The target is a ribosomal subunit interface protein from Candidatus Doudnabacteria.

Target sequence: MNITIKTTNFKLTNAIREYVENKLKSLYRHSGKLQIARIELEFLETKHTGEKYRAEATVDAPHAVYRAESTMTDLYASIDTLIPKIVTQIEKNKEKSVSKNRKAQRELKAQQ

Starting nanobody, numbered sequentially along the chain: EVQLVESGGGLVQAGGSLRLSCVASGISTNFNHAAWYRQPPGNERDWVATIFNDVTTYADSVKGRFTVSRDNAKNTLYLQMNSLEPEDTATYYCWDFDTLIWGQGTLVTVSS

This is the structural model for those sequences.
Amino acid sequence: MNITIKTTNFKLTNAIREYVENKLKSLYRHSGKLQIARIELEFLETKHTGEKYRAEATVDAPHAVYRAESTMTDLYASIDTLIPKIVTQIEKNKEKSVSKNRKAQRELKAQQ
Amino acid sequence: EVQLVESGGGLVQAGGSLRLSCVASGISTNFNHAAWYRQPPGNERDWVATIFNDVTTYADSVKGRFTVSRDNAKNTLYLQMNSLEPEDTATYYCWDFDTLIWGQGTLVTVSS
């Protein structure tokens, strides 16, 4: 799986890179069909909302694209929250695919 | 094969307390990096609390009322919920970051 990390308004340190890559490596072991992960990390500071970190993931698979976003005051909490959101989408897609195949099989049988 | 099984949910009056448990089976996990999420009726699954290397973090809405802990001898993750409010009504899920699996959920209903 190819991983790209873009940071905005703060420095991508080796610690942050290793953290993101380790989490995505675990995700790849879980699914095995993931191809590309694009991670965007952004430090947000405004006079009205204070300091926050936005984390966004876009993960490509052969027949699906999974997206998740989180914004929290802690960068690592924002990154952490992406992973279960992506897994939930992967699992929903598996269920949809299985149901669709069963329906198609029943329809073919009914035509005979 | 790894399963996470939540228990301890139920109906409780506002101001009451509950302790949720999440037991891992089929693999030894110490819940080194684990979290609780909740899904209110008709809503998305929201982050509640995380434990990582004995450091705990909480969503703002539960700080001071909820405590996450673990018992490695029992292979169990806990969520102590105090001063419960009707807005805490949800299905609560545990999540393990090492195995990337969800529990089946346990329903908590807080009545006025």

Binding was never measured; every structure and outcome here is a computed prediction.

The first variant carries T57R, in the nanobody's CDR2, where Thr57 has no lasting contact with the target. Summary for T57R: a predicted improvement. Arg57 forms a salt bridge with the target's Asp74, a loop residue, and rests against its Tyr76. Arginine's length and positive charge probably let it reach partners that threonine cannot. This variant becomes the current lead.

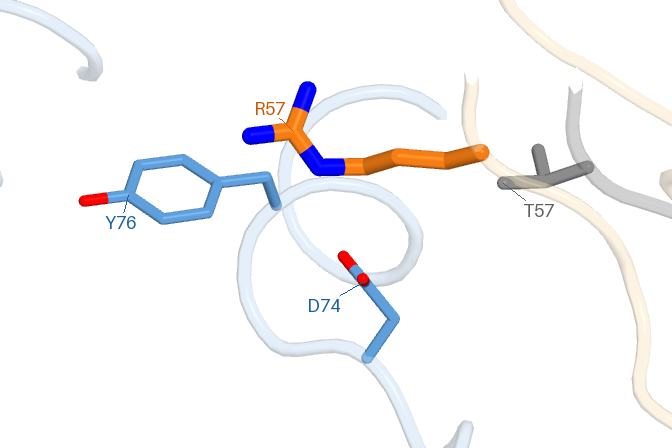
T57R beside target Asp74 and Tyr76, with the old side chain gray, the new one orange and target residues blue. These views use one predicted model apiece and draw its polar contacts as dashes; the text counts only contacts that most of the models share.

The next variant combines T50R and R57K in CDR2 with L100K in CDR3. In the current lead, Thr50 grazes the target's Asp80, Arg57 engages its Asp74 and Tyr76, and Leu100 lies against its His30. Here is the takeaway for the trio: predicted binding deteriorates sharply. No reliable complex emerges, and this variant alone cannot show which mutation is responsible.

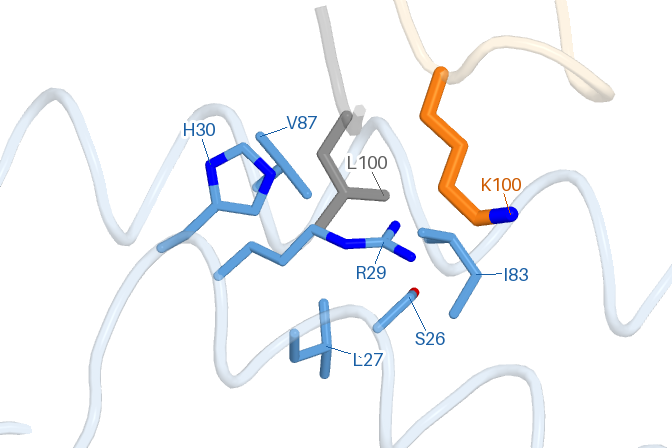
L100K near target Ser26, Leu27, His30 and Val87.

L100K is then tested by itself, again replacing the leucine that meets target His30. Predicted binding with L100K worsens greatly, and the nanobody has no dependable placement. Leu100 faces a largely nonpolar patch of the target's helices, where shielding a charge from water is probably costly. This mutation could account for the previous result on its own.

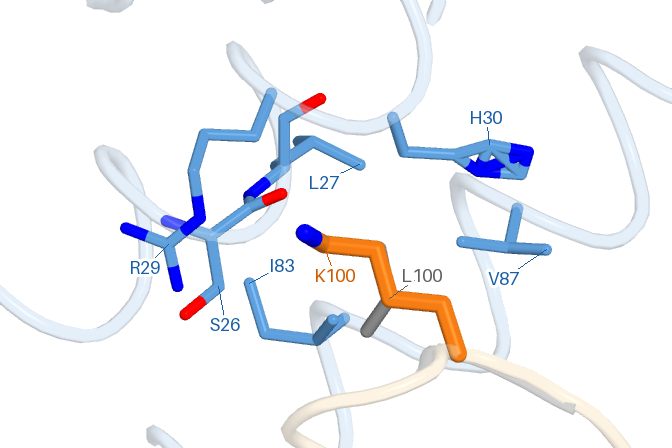
L100K laid onto the earlier design's pose, near target Leu27, His30 and Val87.

F52I replaces a CDR2 ring that leans on target Tyr19. Summary for F52I: a predicted setback. Ile52 only brushes the target's Tyr19 and Lys23, and the nanobody's His33, in CDR1, loses its hydrogen bonds to target Lys23 and Asp80. The branched side chain may disturb that polar network, which could matter more than the lost ring.

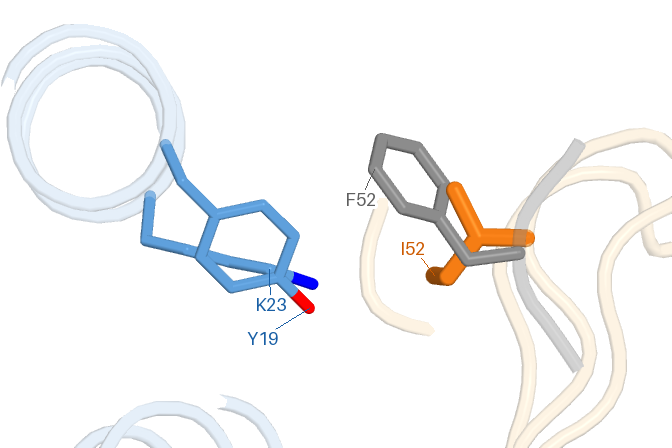
F52I beside target Tyr19 and Lys23.

T50R alone lengthens the CDR2 residue that just reaches target Asp80. The takeaway for T50R is that modelled binding deteriorates. Arg50 gains a salt bridge with that aspartate and a hydrogen bond to target Tyr19. However, the nanobody's His33 loses its own bond to Asp80, and Arg57 leaves target Tyr76. The long, charged newcomer seems to compete with its neighbours, costing more than it contributes.

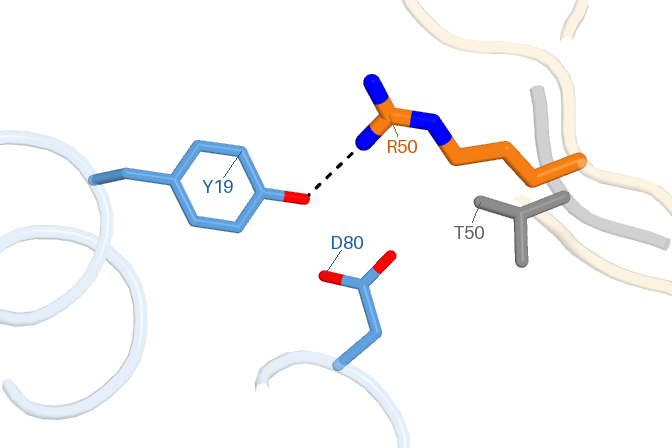
T50R beside target Tyr19 and Asp80.

W95Y changes a CDR3 tryptophan that covers the target's Pro84 and Val87. Predicted binding with W95Y improves. Tyr95 keeps only the proline contact. In the nanobody's framework, Trp47 gains contact with target Asp74 while Tyr37 lets go of Pro84. A smaller ring may let the surfaces settle together differently, though the contacts offer no clear explanation. W95Y joins T57R in the current lead.

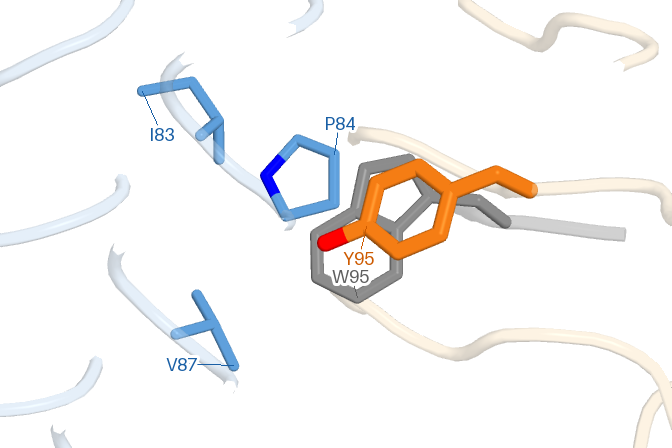
W95Y beside target Ile83, Pro84 and Val87.

R57Y, F97W and L100M arrive together. The nanobody's Arg57 meets target Asp74 and Tyr76, its CDR3 residue Phe97 meets Asp80 and Ile83, and Leu100 now meets His30 and Val87. Summary for this set: a large predicted setback. No trustworthy arrangement is found. Loss of the salt bridge, extra bulk at 97 and a more flexible chain at 100 are all possible causes.

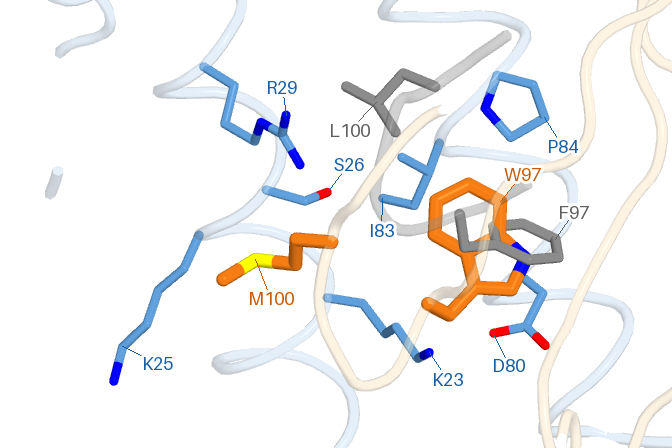
F97W and L100M near target Lys23, Ser26, Asp80 and Ile83.

L100A trims the leucine that touches target His30 and Val87 to a methyl group. The takeaway for L100A is that expected binding deteriorates steeply, leaving the complex ill defined. Together with L100K, this suggests that the position needs both nonpolar character and enough volume to fill the space.

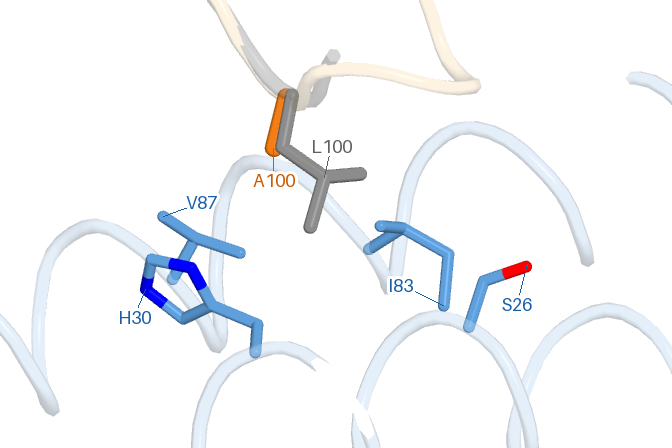
L100A laid onto the earlier design's pose, near target His30, Ile83 and Val87.

F52H, Y95K and F97P alter three aromatic residues of the nanobody: Phe52 against target Tyr19, Tyr95 against Pro84, and Phe97 against Asp80 and Ile83. Predicted binding with these mutations worsens greatly, and no convincing complex forms. A charge facing the target's proline, or a new proline constraining CDR3, could each do harm, but their effects cannot be separated.

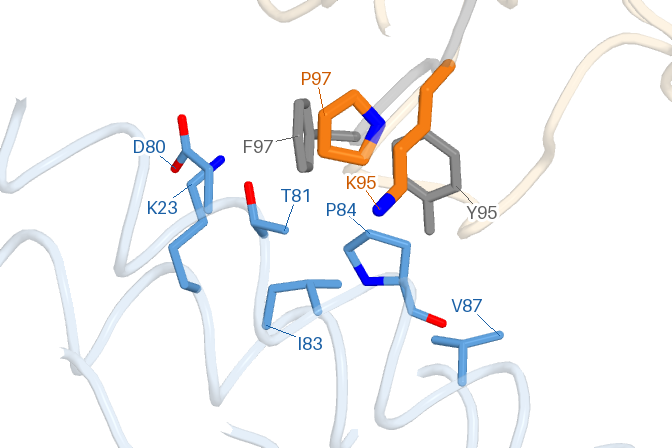
Y95K and F97P laid onto the earlier design's pose, near target Asp80, Ile83 and Pro84.

The following variant pairs T29H, at a CDR1 position with no stable target contact, with F97L, which replaces the ring against target Asp80 and Ile83. Summary for the pair: a large predicted setback. The nanobody's placement becomes uncertain, so there are no contacts to explain the result. The current lead still carries only T57R and W95Y.

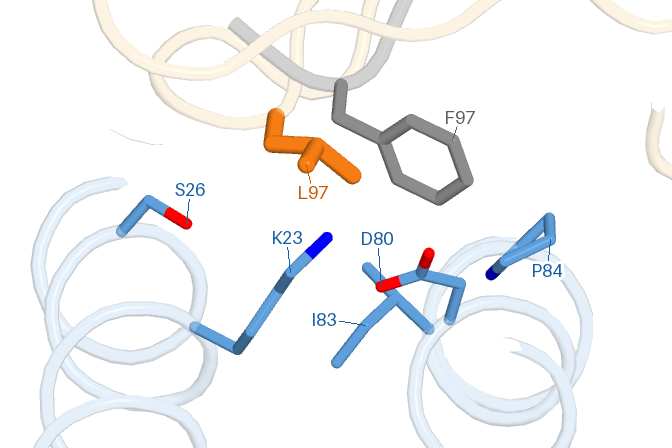
F97L near target Lys23, Asp80 and Ile83.

F97L appears again, now with F52N and T99L. The nanobody's Phe52 touches target Tyr19, Phe97 touches Asp80 and Ile83, and Thr99 in CDR3 has no regular partner. Here the takeaway is that predicted binding improves. Leu97 keeps both contacts and adds a backbone hydrogen bond to target Lys23, which also forms a salt bridge with the nanobody's Asp98. Asn52 only skims Tyr19, and Leu99 stays unengaged.

Elsewhere, the nanobody's Trp47 trades target Asp74 for Thr81, Tyr37 loses its hold on Thr81, and Arg57 nestles against Asp74. A better fit of CDR3 around Lys23 may explain the gain, but no single mutation can be credited. All three enter the current lead.

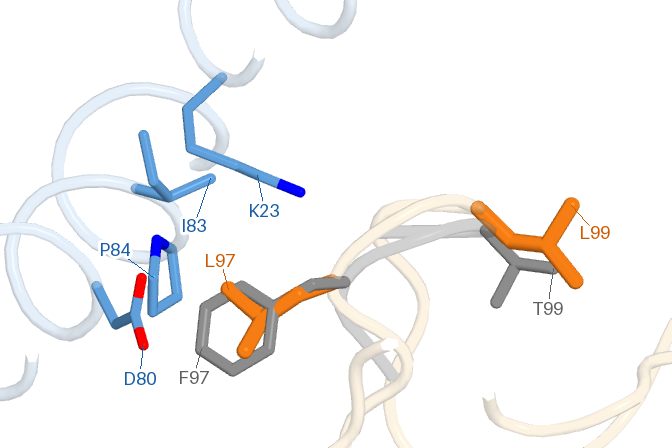
F97L and T99L with target Lys23, Asp80, Ile83 and Pro84.

T29H returns with N53G in CDR2; neither original residue contacts the target consistently. Predicted binding with this pair improves. The new residues also stay clear, although the nanobody's Tyr37 regains contact with target Thr81. Any benefit is presumably indirect, perhaps through loop shape. Both mutations are carried forward. The current lead now holds T29H and F97L, which fared badly as a pair earlier, so their effects appear to depend on the surrounding sequence.

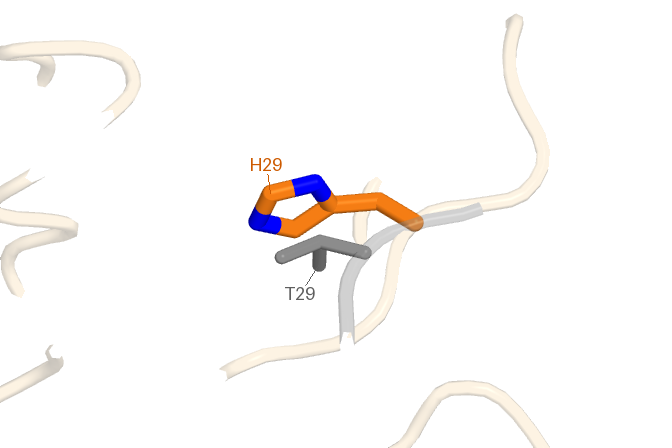
T29H, with no target residue close enough to be drawn.

R57N replaces the arginine that pairs with target Asp74 and lies along Tyr76. Summary for R57N: a major predicted setback, with no credible binding arrangement. Asparagine, like the original threonine, is short and uncharged, which supports the inference that reach and positive charge matter here.

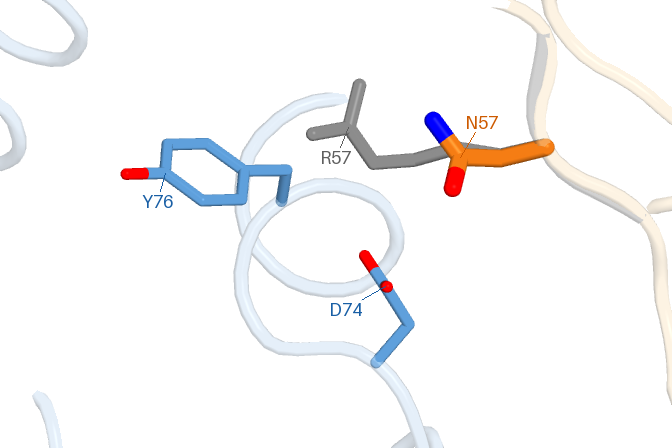
R57N laid onto the earlier design's pose, near target Asp74 and Tyr76.

D98E lengthens the CDR3 aspartate that forms a salt bridge with target Lys23. The takeaway for D98E is that computed binding holds about steady. Glu98 finds no lasting partner, and the backbone bond from the nanobody's Leu97 to Lys23 also disappears. These interactions may add little, perhaps because water competes for them. The current lead keeps Asp98.

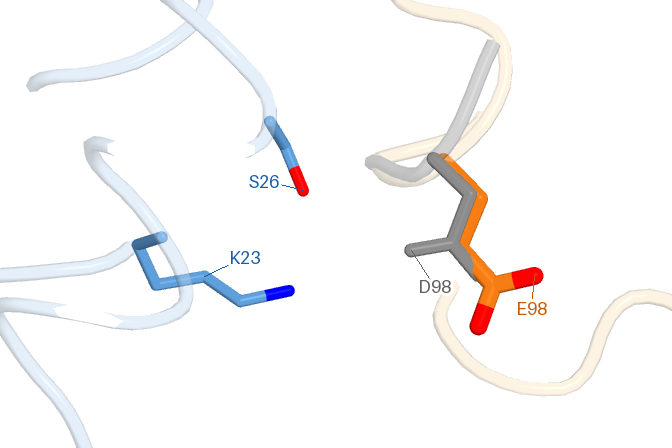
D98E near target Lys23 and Ser26.

H33F and Y95P come next. The nanobody's His33 hydrogen bonds to target Lys23 and Asp80 and rests against the lysine, while Tyr95 covers Pro84. Predicted binding with this pair worsens drastically, and the complex cannot be placed reliably. Phenylalanine cannot make histidine's hydrogen bonds, and proline removes an aromatic ring while restricting the backbone; either could be responsible.

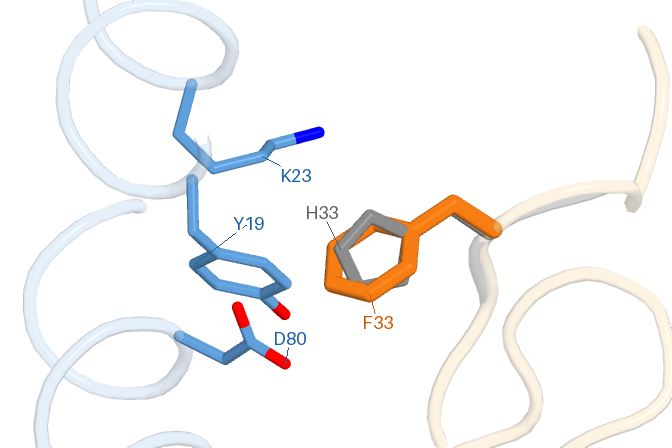
H33F laid onto the earlier design's pose, near target Tyr19, Lys23 and Asp80.

L97N puts a polar side chain of similar size in place of the leucine that touches target Asp80 and Ile83 and bonds to Lys23 through its backbone. Summary for L97N: a large predicted setback. The backbone bond survives, but the side-chain contacts vanish. The nanobody's His33 also loses its grip on Lys23, and Tyr37 leaves target Thr81. Nonpolar packing at 97 probably steadies the surrounding interface.

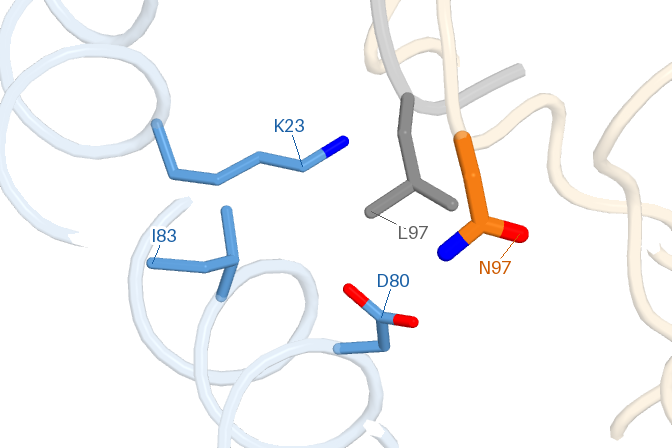
L97N beside target Lys23, Asp80 and Ile83.

T50K places a lysine where the nanobody's threonine lightly touches target Asp80. The takeaway for T50K is that predicted binding deteriorates severely, with no well-defined complex. As with arginine, a long, positive side chain may crowd this site despite the nearby negative charge.

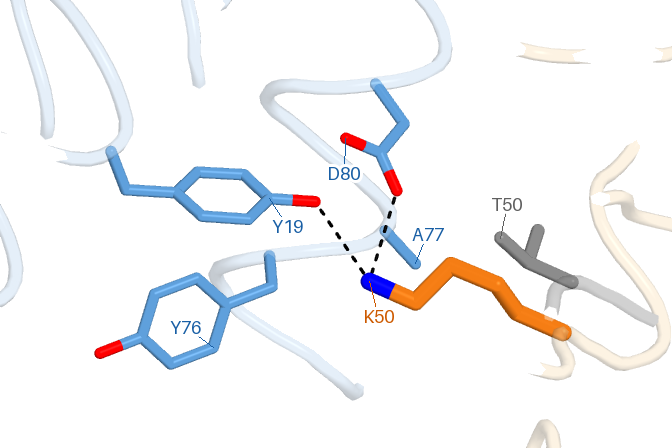
T50K near target Tyr19, Tyr76, Ala77 and Asp80.

The best design overall carries T29H, F52N, N53G, T57R, W95Y, F97L and T99L. It is predicted to bind far better than the starting nanobody, with a confidently modelled interface.

Final sequence: EVQLVESGGGLVQAGGSLRLSCVASGISHNFNHAAWYRQPPGNERDWVATINGDVTRYADSVKGRFTVSRDNAKNTLYLQMNSLEPEDTATYYCYDLDLLIWGQGTLVTVSS

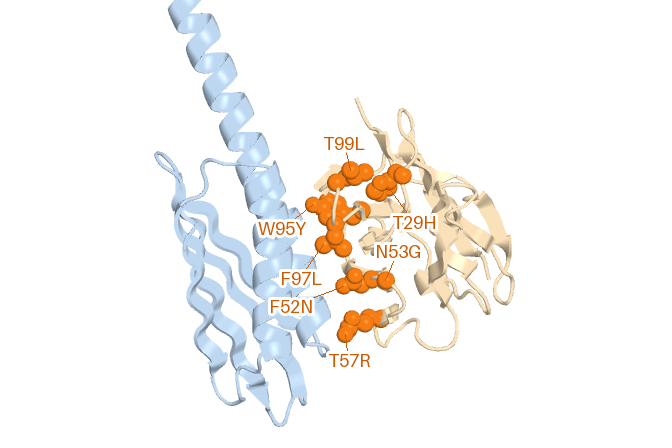
The final complex, with the target pale blue, the nanobody pale orange and side chains that differ from the start as orange spheres.

Against this mostly helical site, the predictions favor nonpolar packing supported by well-placed polar groups. On the nanobody, they favor leucine at 100 against target Leu27, His30 and Val87, a nonpolar residue at 97 against Asp80 and Ile83, and tyrosine over tryptophan at 95 against Pro84. Arginine at 57 suits target Asp74 and Tyr76. His33 appears worth keeping for its bonds to target Lys23 and Asp80, though it was never changed alone. The framework's Tyr37, Trp47 and Trp102, left untested, cover target Met72, Ala77, Thr81 and Pro84, while the salt bridge from Asp98 seems dispensable.

The predictions disfavor lysine or alanine at nanobody position 100, asparagine at 57 or 97, isoleucine at 52, and long positive side chains at 50, where even a new salt bridge fails to make up for the contacts lost around it.